# Designing a minibinder for a VOC domain, one side chain at a time

A tryptophan lies on a β-strand in the middle of this binding site, offering a broad aromatic face among methionines, histidines and an isoleucine. It belongs to our target, a VOC domain-containing protein from the Parcubacteria group. Every structure and binding outcome here comes from a computer model, and none has been measured in an assay.

Target sequence: MIAHVSIHVLNYEKSKDFYTKALAPLGYEVVMDMSQHKVTGFGVKGMPDFWIIERKENSGGEHAAILVGDKSMVDKFYKAALEAGGKDNGAPGIREEYSPDYYAAFIFDLDGNNIEAVCFK

Starting binder, a 66-residue minibinder: NRVLRRRGFDREDMERLKKAMRDWAKKNLGITDEEFKELEKEYGTEVPEGIVALIDELAELLEKLQ

That tryptophan is the target's Trp51, and the binder's Phe9, Leu17 and Ile55 all rest against it. The binder's N-terminal loop runs along the target's strands, its first helix covers target Met34, His37 and Ile53, and its third helix meets target His4 and Met47. Each candidate applies edits to the best design so far and is compared with it.

## The N-terminal loop and the first helix

The candidate with Arg7 to Tyr, Phe9 to Trp and Glu63 to Trp is a weaker predicted binder than the starting design. Tyr7 gives up the arginine's salt bridge to target Glu62 and only grazes target His4. Trp9 stays on target Trp51 and hydrogen bonds to target Ser6, but leaves His4, while the binder's Asp13 loses its own bond to Ser6. Trp63 settles against target Lys45 and Gly46. The lost polar contacts may outweigh the new packing, though no single edit can be blamed.

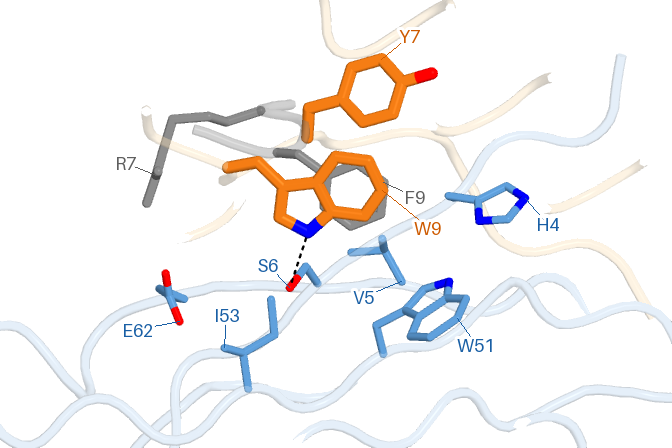
Phe9 to Trp and Arg7 to Tyr near target His4, Ser6, Trp51 and Glu62, with old side chains in gray, new ones in orange and target residues in blue. Each close-up shows one of several predicted models, with close polar atoms joined by dashes; some don't hold up in repeat predictions, and the text doesn't count them.

For the Lys19 to Pro candidate, we'd expect much weaker binding. Either residue only brushes target His37, so the cost is probably structural: proline lacks the backbone NH that a helix needs. Its neighbors shift accordingly, with the binder's Arg16 leaving target Val39 and Ile53, and its Leu17 trading target Trp51 for Val39.

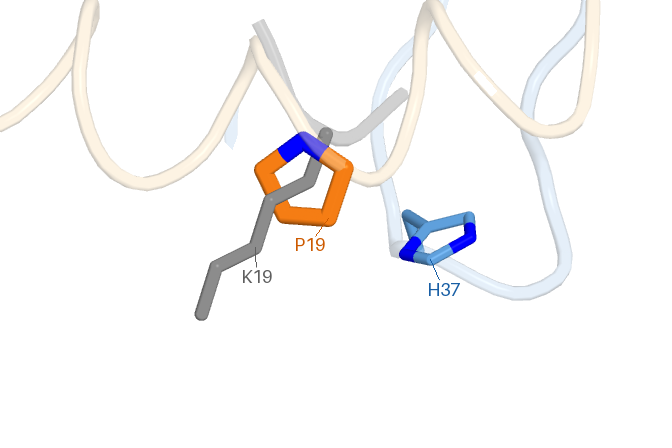
Lys19 to Pro beside target His37.

Leu4 to Tyr, Arg6 to Lys and Asp56 to Thr together come out as affinity-neutral in the model. Tyr4 loses the leucine's backbone hydrogen bond and packing with target Ala65, while Lys6 gains a hold on target His63 and Ala64. In the third helix, Thr56 keeps target Met47 but drops the hydrogen bond to target His4. Gains and losses may cancel, and the starting design stays in place.

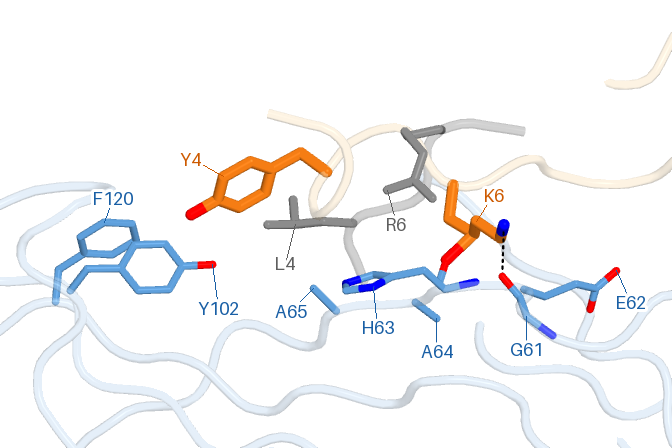
Leu4 to Tyr and Arg6 to Lys near target His63, Ala64 and Ala65.

Combining Leu17 to Val, Asp23 to Ala and Ala59 to Asp appears to impair predicted binding severely. The model cannot place this binder with confidence, so we have only the old contacts to reason from. Valine is shorter than the leucine that reached target Trp51 and Ile53, and less suited to a helix. Alanine cannot make Asp23's hydrogen bond to target His37, and Asp59 puts a charge where alanine met the greasy target Met47. Any of these could contribute.

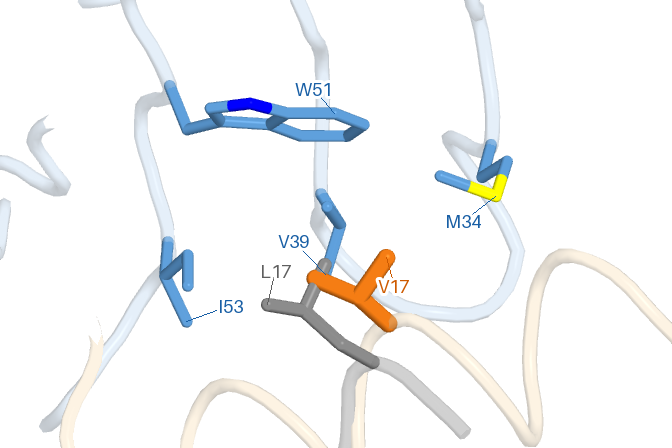
Leu17 to Val with target Met34, Val39, Trp51 and Ile53.

Applied together, Glu12 to Tyr, Ala20 to Leu and Glu60 to Ala are predicted to be highly detrimental. Tyr12 still leans on target Arg55 but cannot form a salt bridge, and Ala60 lets go of target Met47. Leu20 adds target Val39 to the alanine's contacts with Met34 and His37, yet the binder's Asp23 loses its bond to His37. One reading is that the larger side chain crowds a snug spot, although the missing charge pair could matter as much.

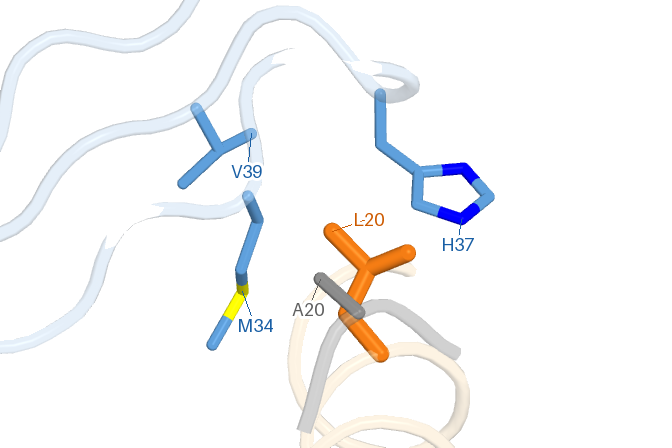
Ala20 to Leu among target Met34, His37 and Val39.

## The binder's N-terminus

Once Asn1 to Thr is introduced, the modelled interaction holds about steady. The asparagine hydrogen bonds to the backbone of target Leu26 and lies against target Tyr28, whereas threonine finds no lasting partner. Those contacts seem to be worth little, as is common at a flexible chain end.

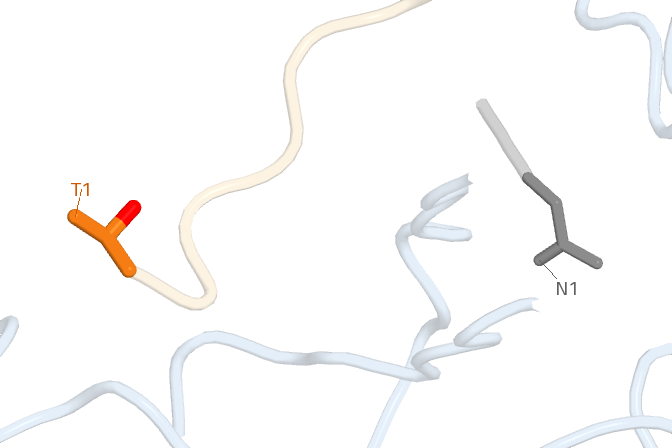
Asn1 to Thr, with the old binder overlaid on the new pose and no target residue near enough to draw.

The candidate with Asn1 to Ser is a comparable predicted binder to the best design so far. Serine keeps the hydrogen bond to target Leu26 and loses the Tyr28 contact. Keeping that bond and losing it give much the same result, and neither edit is adopted.

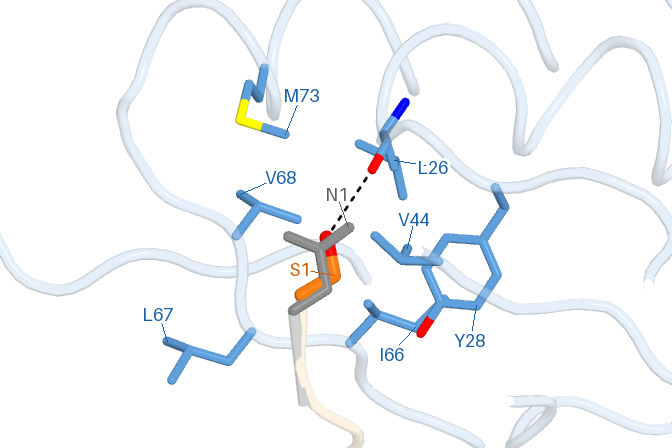
Asn1 to Ser near target Leu26 and Tyr28.

## The methionine loop and the polar rim

For Glu60 to Met, we'd expect binding on par with the best design so far. Methionine lies against target Met47 just as glutamate does, so a greasier side chain brings no new partner.

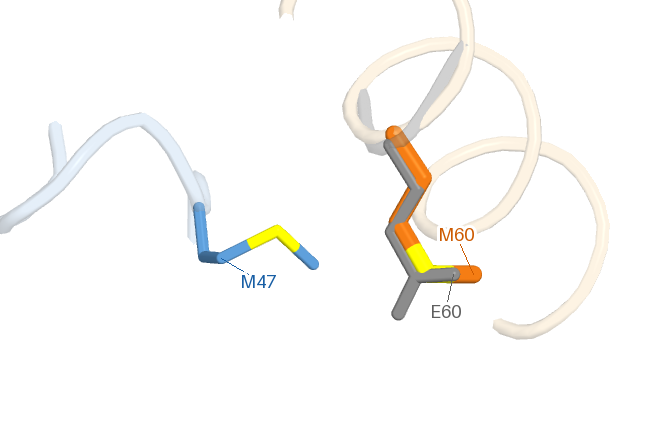
Glu60 to Met next to target Met47.

The model classes Asp10 to Pro, Lys19 to Glu and Leu58 to Phe, taken together, as strongly affinity-reducing. Pro10 sits against target Ser6 and His8 but forfeits the salt bridge to target Arg55. Nearby, the binder's Phe9 and Asp13 both lose Ser6, and its Glu12 no longer packs against Arg55. Glu19 and Phe58 have little or no contact with the target. A disturbed loop leading into the first helix is a plausible cause, though the proline is not tested alone.

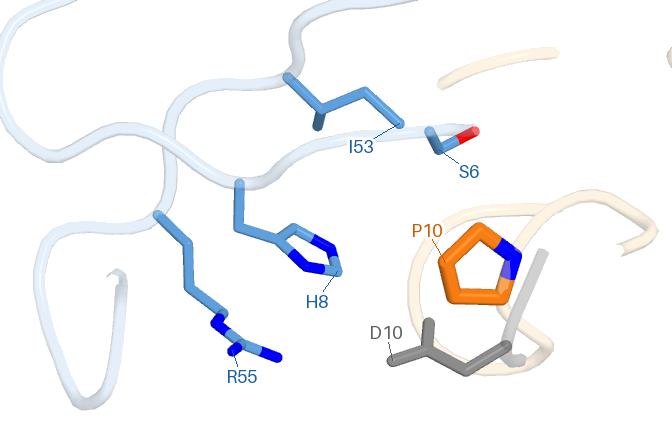
Asp10 to Pro with target Ser6, His8, Ile53 and Arg55.

Glu60 to Ile appears to have little effect on predicted binding. Isoleucine makes no consistent contact with the target, which suggests that this position's touch on target Met47 is dispensable.

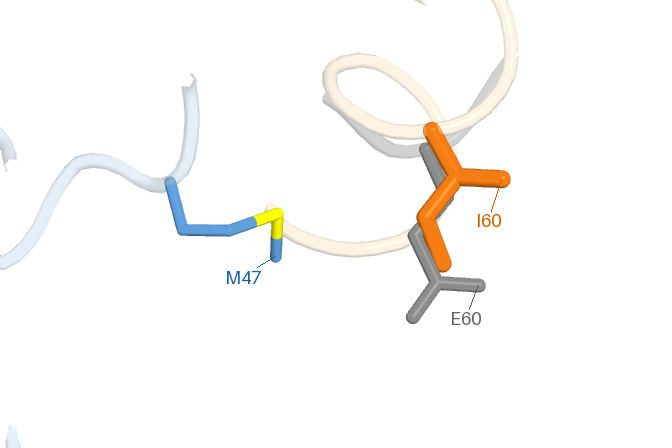
Glu60 to Ile beside target Met47.

Applied to this binder, Glu63 to Ile is predicted to be beneficial. Near the end of the third helix, glutamate only skims target Lys45, while isoleucine nestles against target Gly46 and Met47. The binder's Arg16 also picks up target His37. A compact hydrophobic side chain probably suits the exposed glycine backbone and the methionine beside it. The earlier tryptophan reached Gly46 but not Met47, and its companion edits prevent a clean comparison. Ile63 is carried forward in the new best design so far.

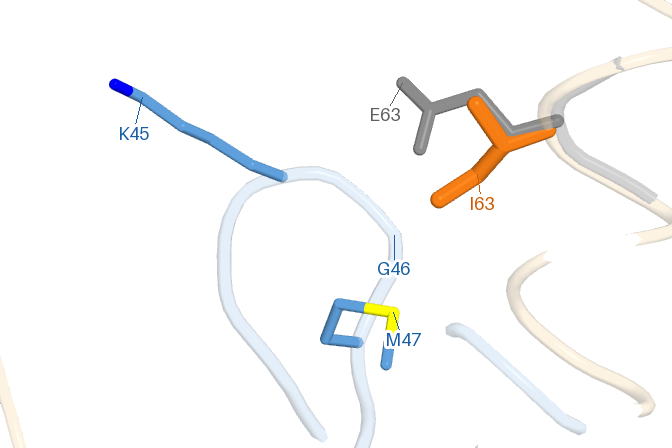
Glu63 to Ile beside target Lys45, Gly46 and Met47.

## The strands around the tryptophan

With Val3 to Leu, Phe9 to Asn and Leu17 to Met introduced, the modelled interaction stays about as strong. Leu3 adds target Ile66 to its contact with target Val5. Met17 keeps target Trp51 and exchanges Ile53 for Val39. Asn9, however, abandons all the phenylalanine's contacts with target His4, Ser6 and Trp51. Either that ring matters less than its position suggests or the other edits compensate. These edits are left behind.

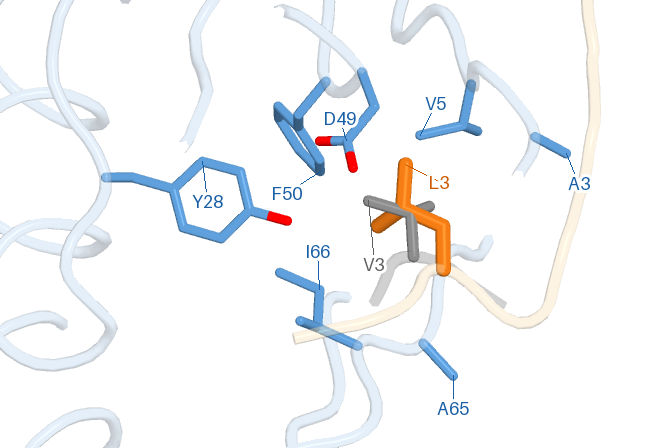
Val3 to Leu near target Val5 and Ile66.

The candidate with Phe9 to Leu, Arg16 to Trp and Glu60 to Ala is a far weaker predicted binder. Leu9 hardly reaches target Ser6, and Ala60 hardly reaches target Met47. Arg16 had spanned target His37, Val39 and Ile53 and hydrogen bonded to the backbone of target Glu54. Trp16 holds only His37, through packing and a backbone hydrogen bond. Since other candidates tolerate lost contacts at positions 9 and 60, suspicion falls on replacing the long, flexible arginine. That remains an inference, especially as Ala60 also appears in another poor candidate.

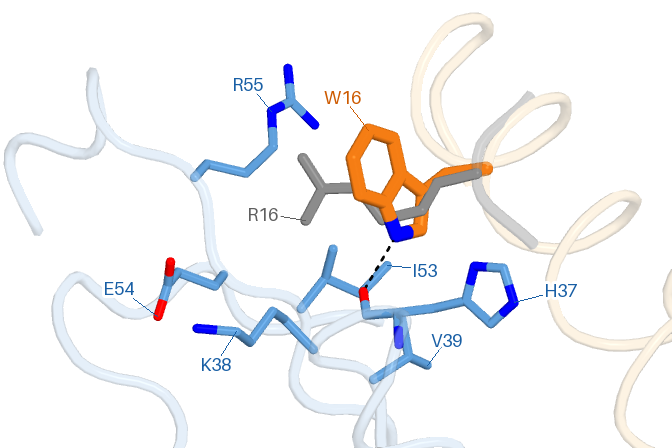
Arg16 to Trp with target His37, Val39, Ile53 and Glu54.

## The N-terminal loop and the neighboring helix contacts

For Leu4 to Tyr alone, we'd expect binding to match the best design so far. The residue gives up its backbone bond to target Ala65 and its packing on target Leu67, and moves to target His63. The binder's Gly8 meanwhile gains a backbone hydrogen bond to target Ser6. The loop seems able to rearrange at little cost, and leucine stays.

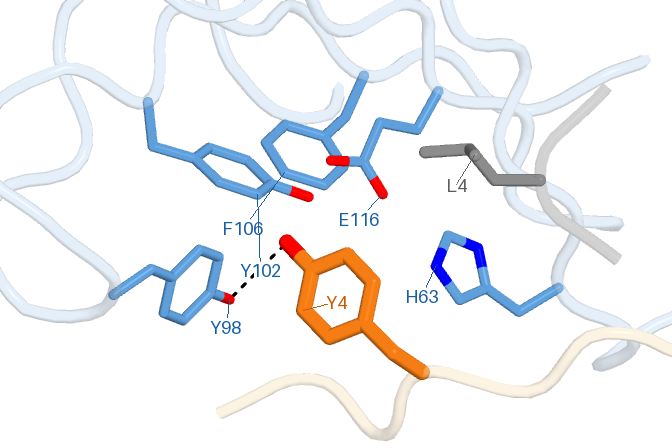
Leu4 to Tyr near target His63, Tyr98 and Tyr102, with the old binder overlaid on the new pose.

Asn1 to Ser, Arg6 to Asp and Val52 to Ser together rate as affinity-enhancing in the model. Ser1 loses the contacts with target Leu26 and Val68, Asp6 loses the arginine's faint touch on target Val5 and His63, and Ser52 sits against target His4 as valine did. These contacts do not explain the gain. Ser1 was neutral by itself on the starting design, which hints at the other edits without separating them. All three are carried forward.

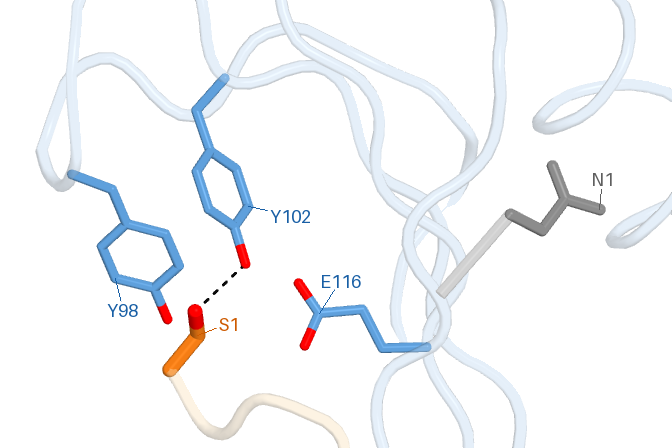
Asn1 to Ser near target Tyr98, Tyr102 and Glu116, with the old binder overlaid on the new pose.

Met21 to Leu appears to leave predicted binding unchanged. In the first helix, leucine packs against target Met34, which methionine only grazed. The closer fit brings no clear benefit, so Met21 remains.

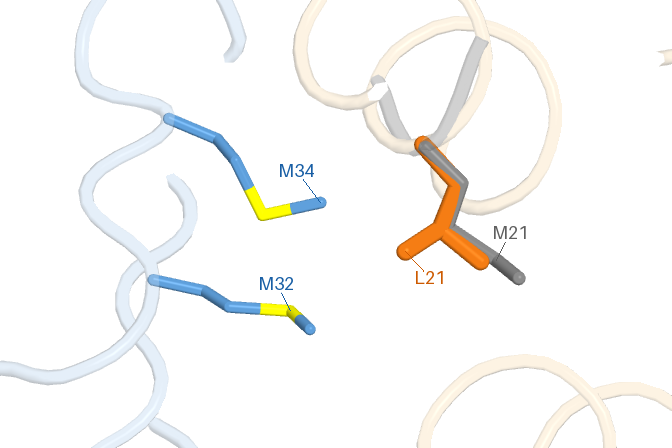
Met21 to Leu beside target Met32 and Met34.

Applied to the updated binder, Leu4 to Tyr is predicted to be neutral. Tyrosine keeps the leucine's packing on target Ala65, adds a backbone hydrogen bond to it, and reaches target Val118 and Phe120. Tyr4 has taken a different pose in each candidate without improving any, which suggests a mobile segment. The edit is not kept.

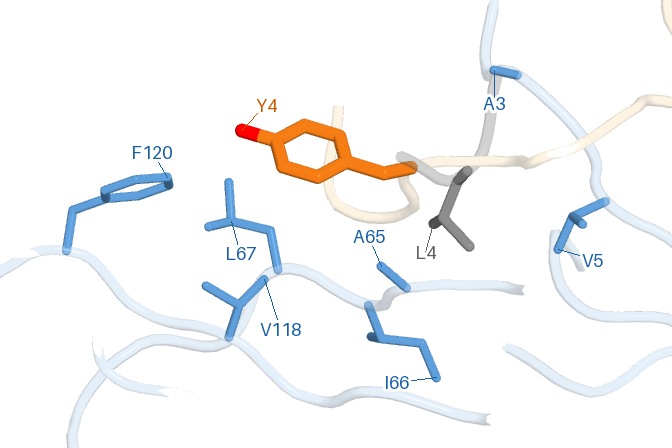
Leu4 to Tyr among target Ala65, Val118 and Phe120.

## What this target wants

The best design overall carries Asn1 to Ser, Arg6 to Asp, Val52 to Ser and Glu63 to Ile. It is predicted to bind better than the starting design, and the model is confident about its interface.

Final binder: SRVLRDRGFDREDMERLKKAMRDWAKKNLGITDEEFKELEKEYGTEVPEGISALIDELAELLIKLQ

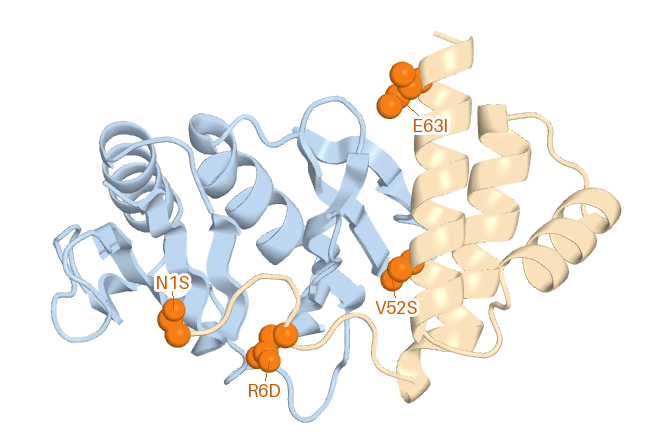
The final complex, with the target in pale blue, the binder in pale orange and side chains that differ from the start as orange spheres.

The predictions favor hydrophobic cover for the target's Trp51, Ile53, Met32 and Met34, supplied by binder Phe9, Leu17, Ala20, Trp24 and Ile55. Trp24 and Ile55 are never edited, so their importance rests on contacts alone. At the target's Gly46 and Met47, the clearest single-edit result favors isoleucine at binder position 63, alongside a small, uncharged Ala59.

Around that core, the predictions favor keeping the polar partners: binder Glu12 with target Arg55, Asp13 with target His8, Arg16 with the target's Glu54 backbone, and Asp23 with target His37. Much of that evidence comes from combined edits. Binder Asp6 and Ser52 belong in the best design, though their separate roles are unknown.

Binder positions 1, 4, 21 and 60 accept some variety, and extra contacts there bring no predicted gain. The predictions argue most directly against proline within the first helix. They also counsel caution over proline at position 10, bulky residues at 16 and 20, a shorter side chain at 17, a charge at 59, and removing the acids that face target Arg55.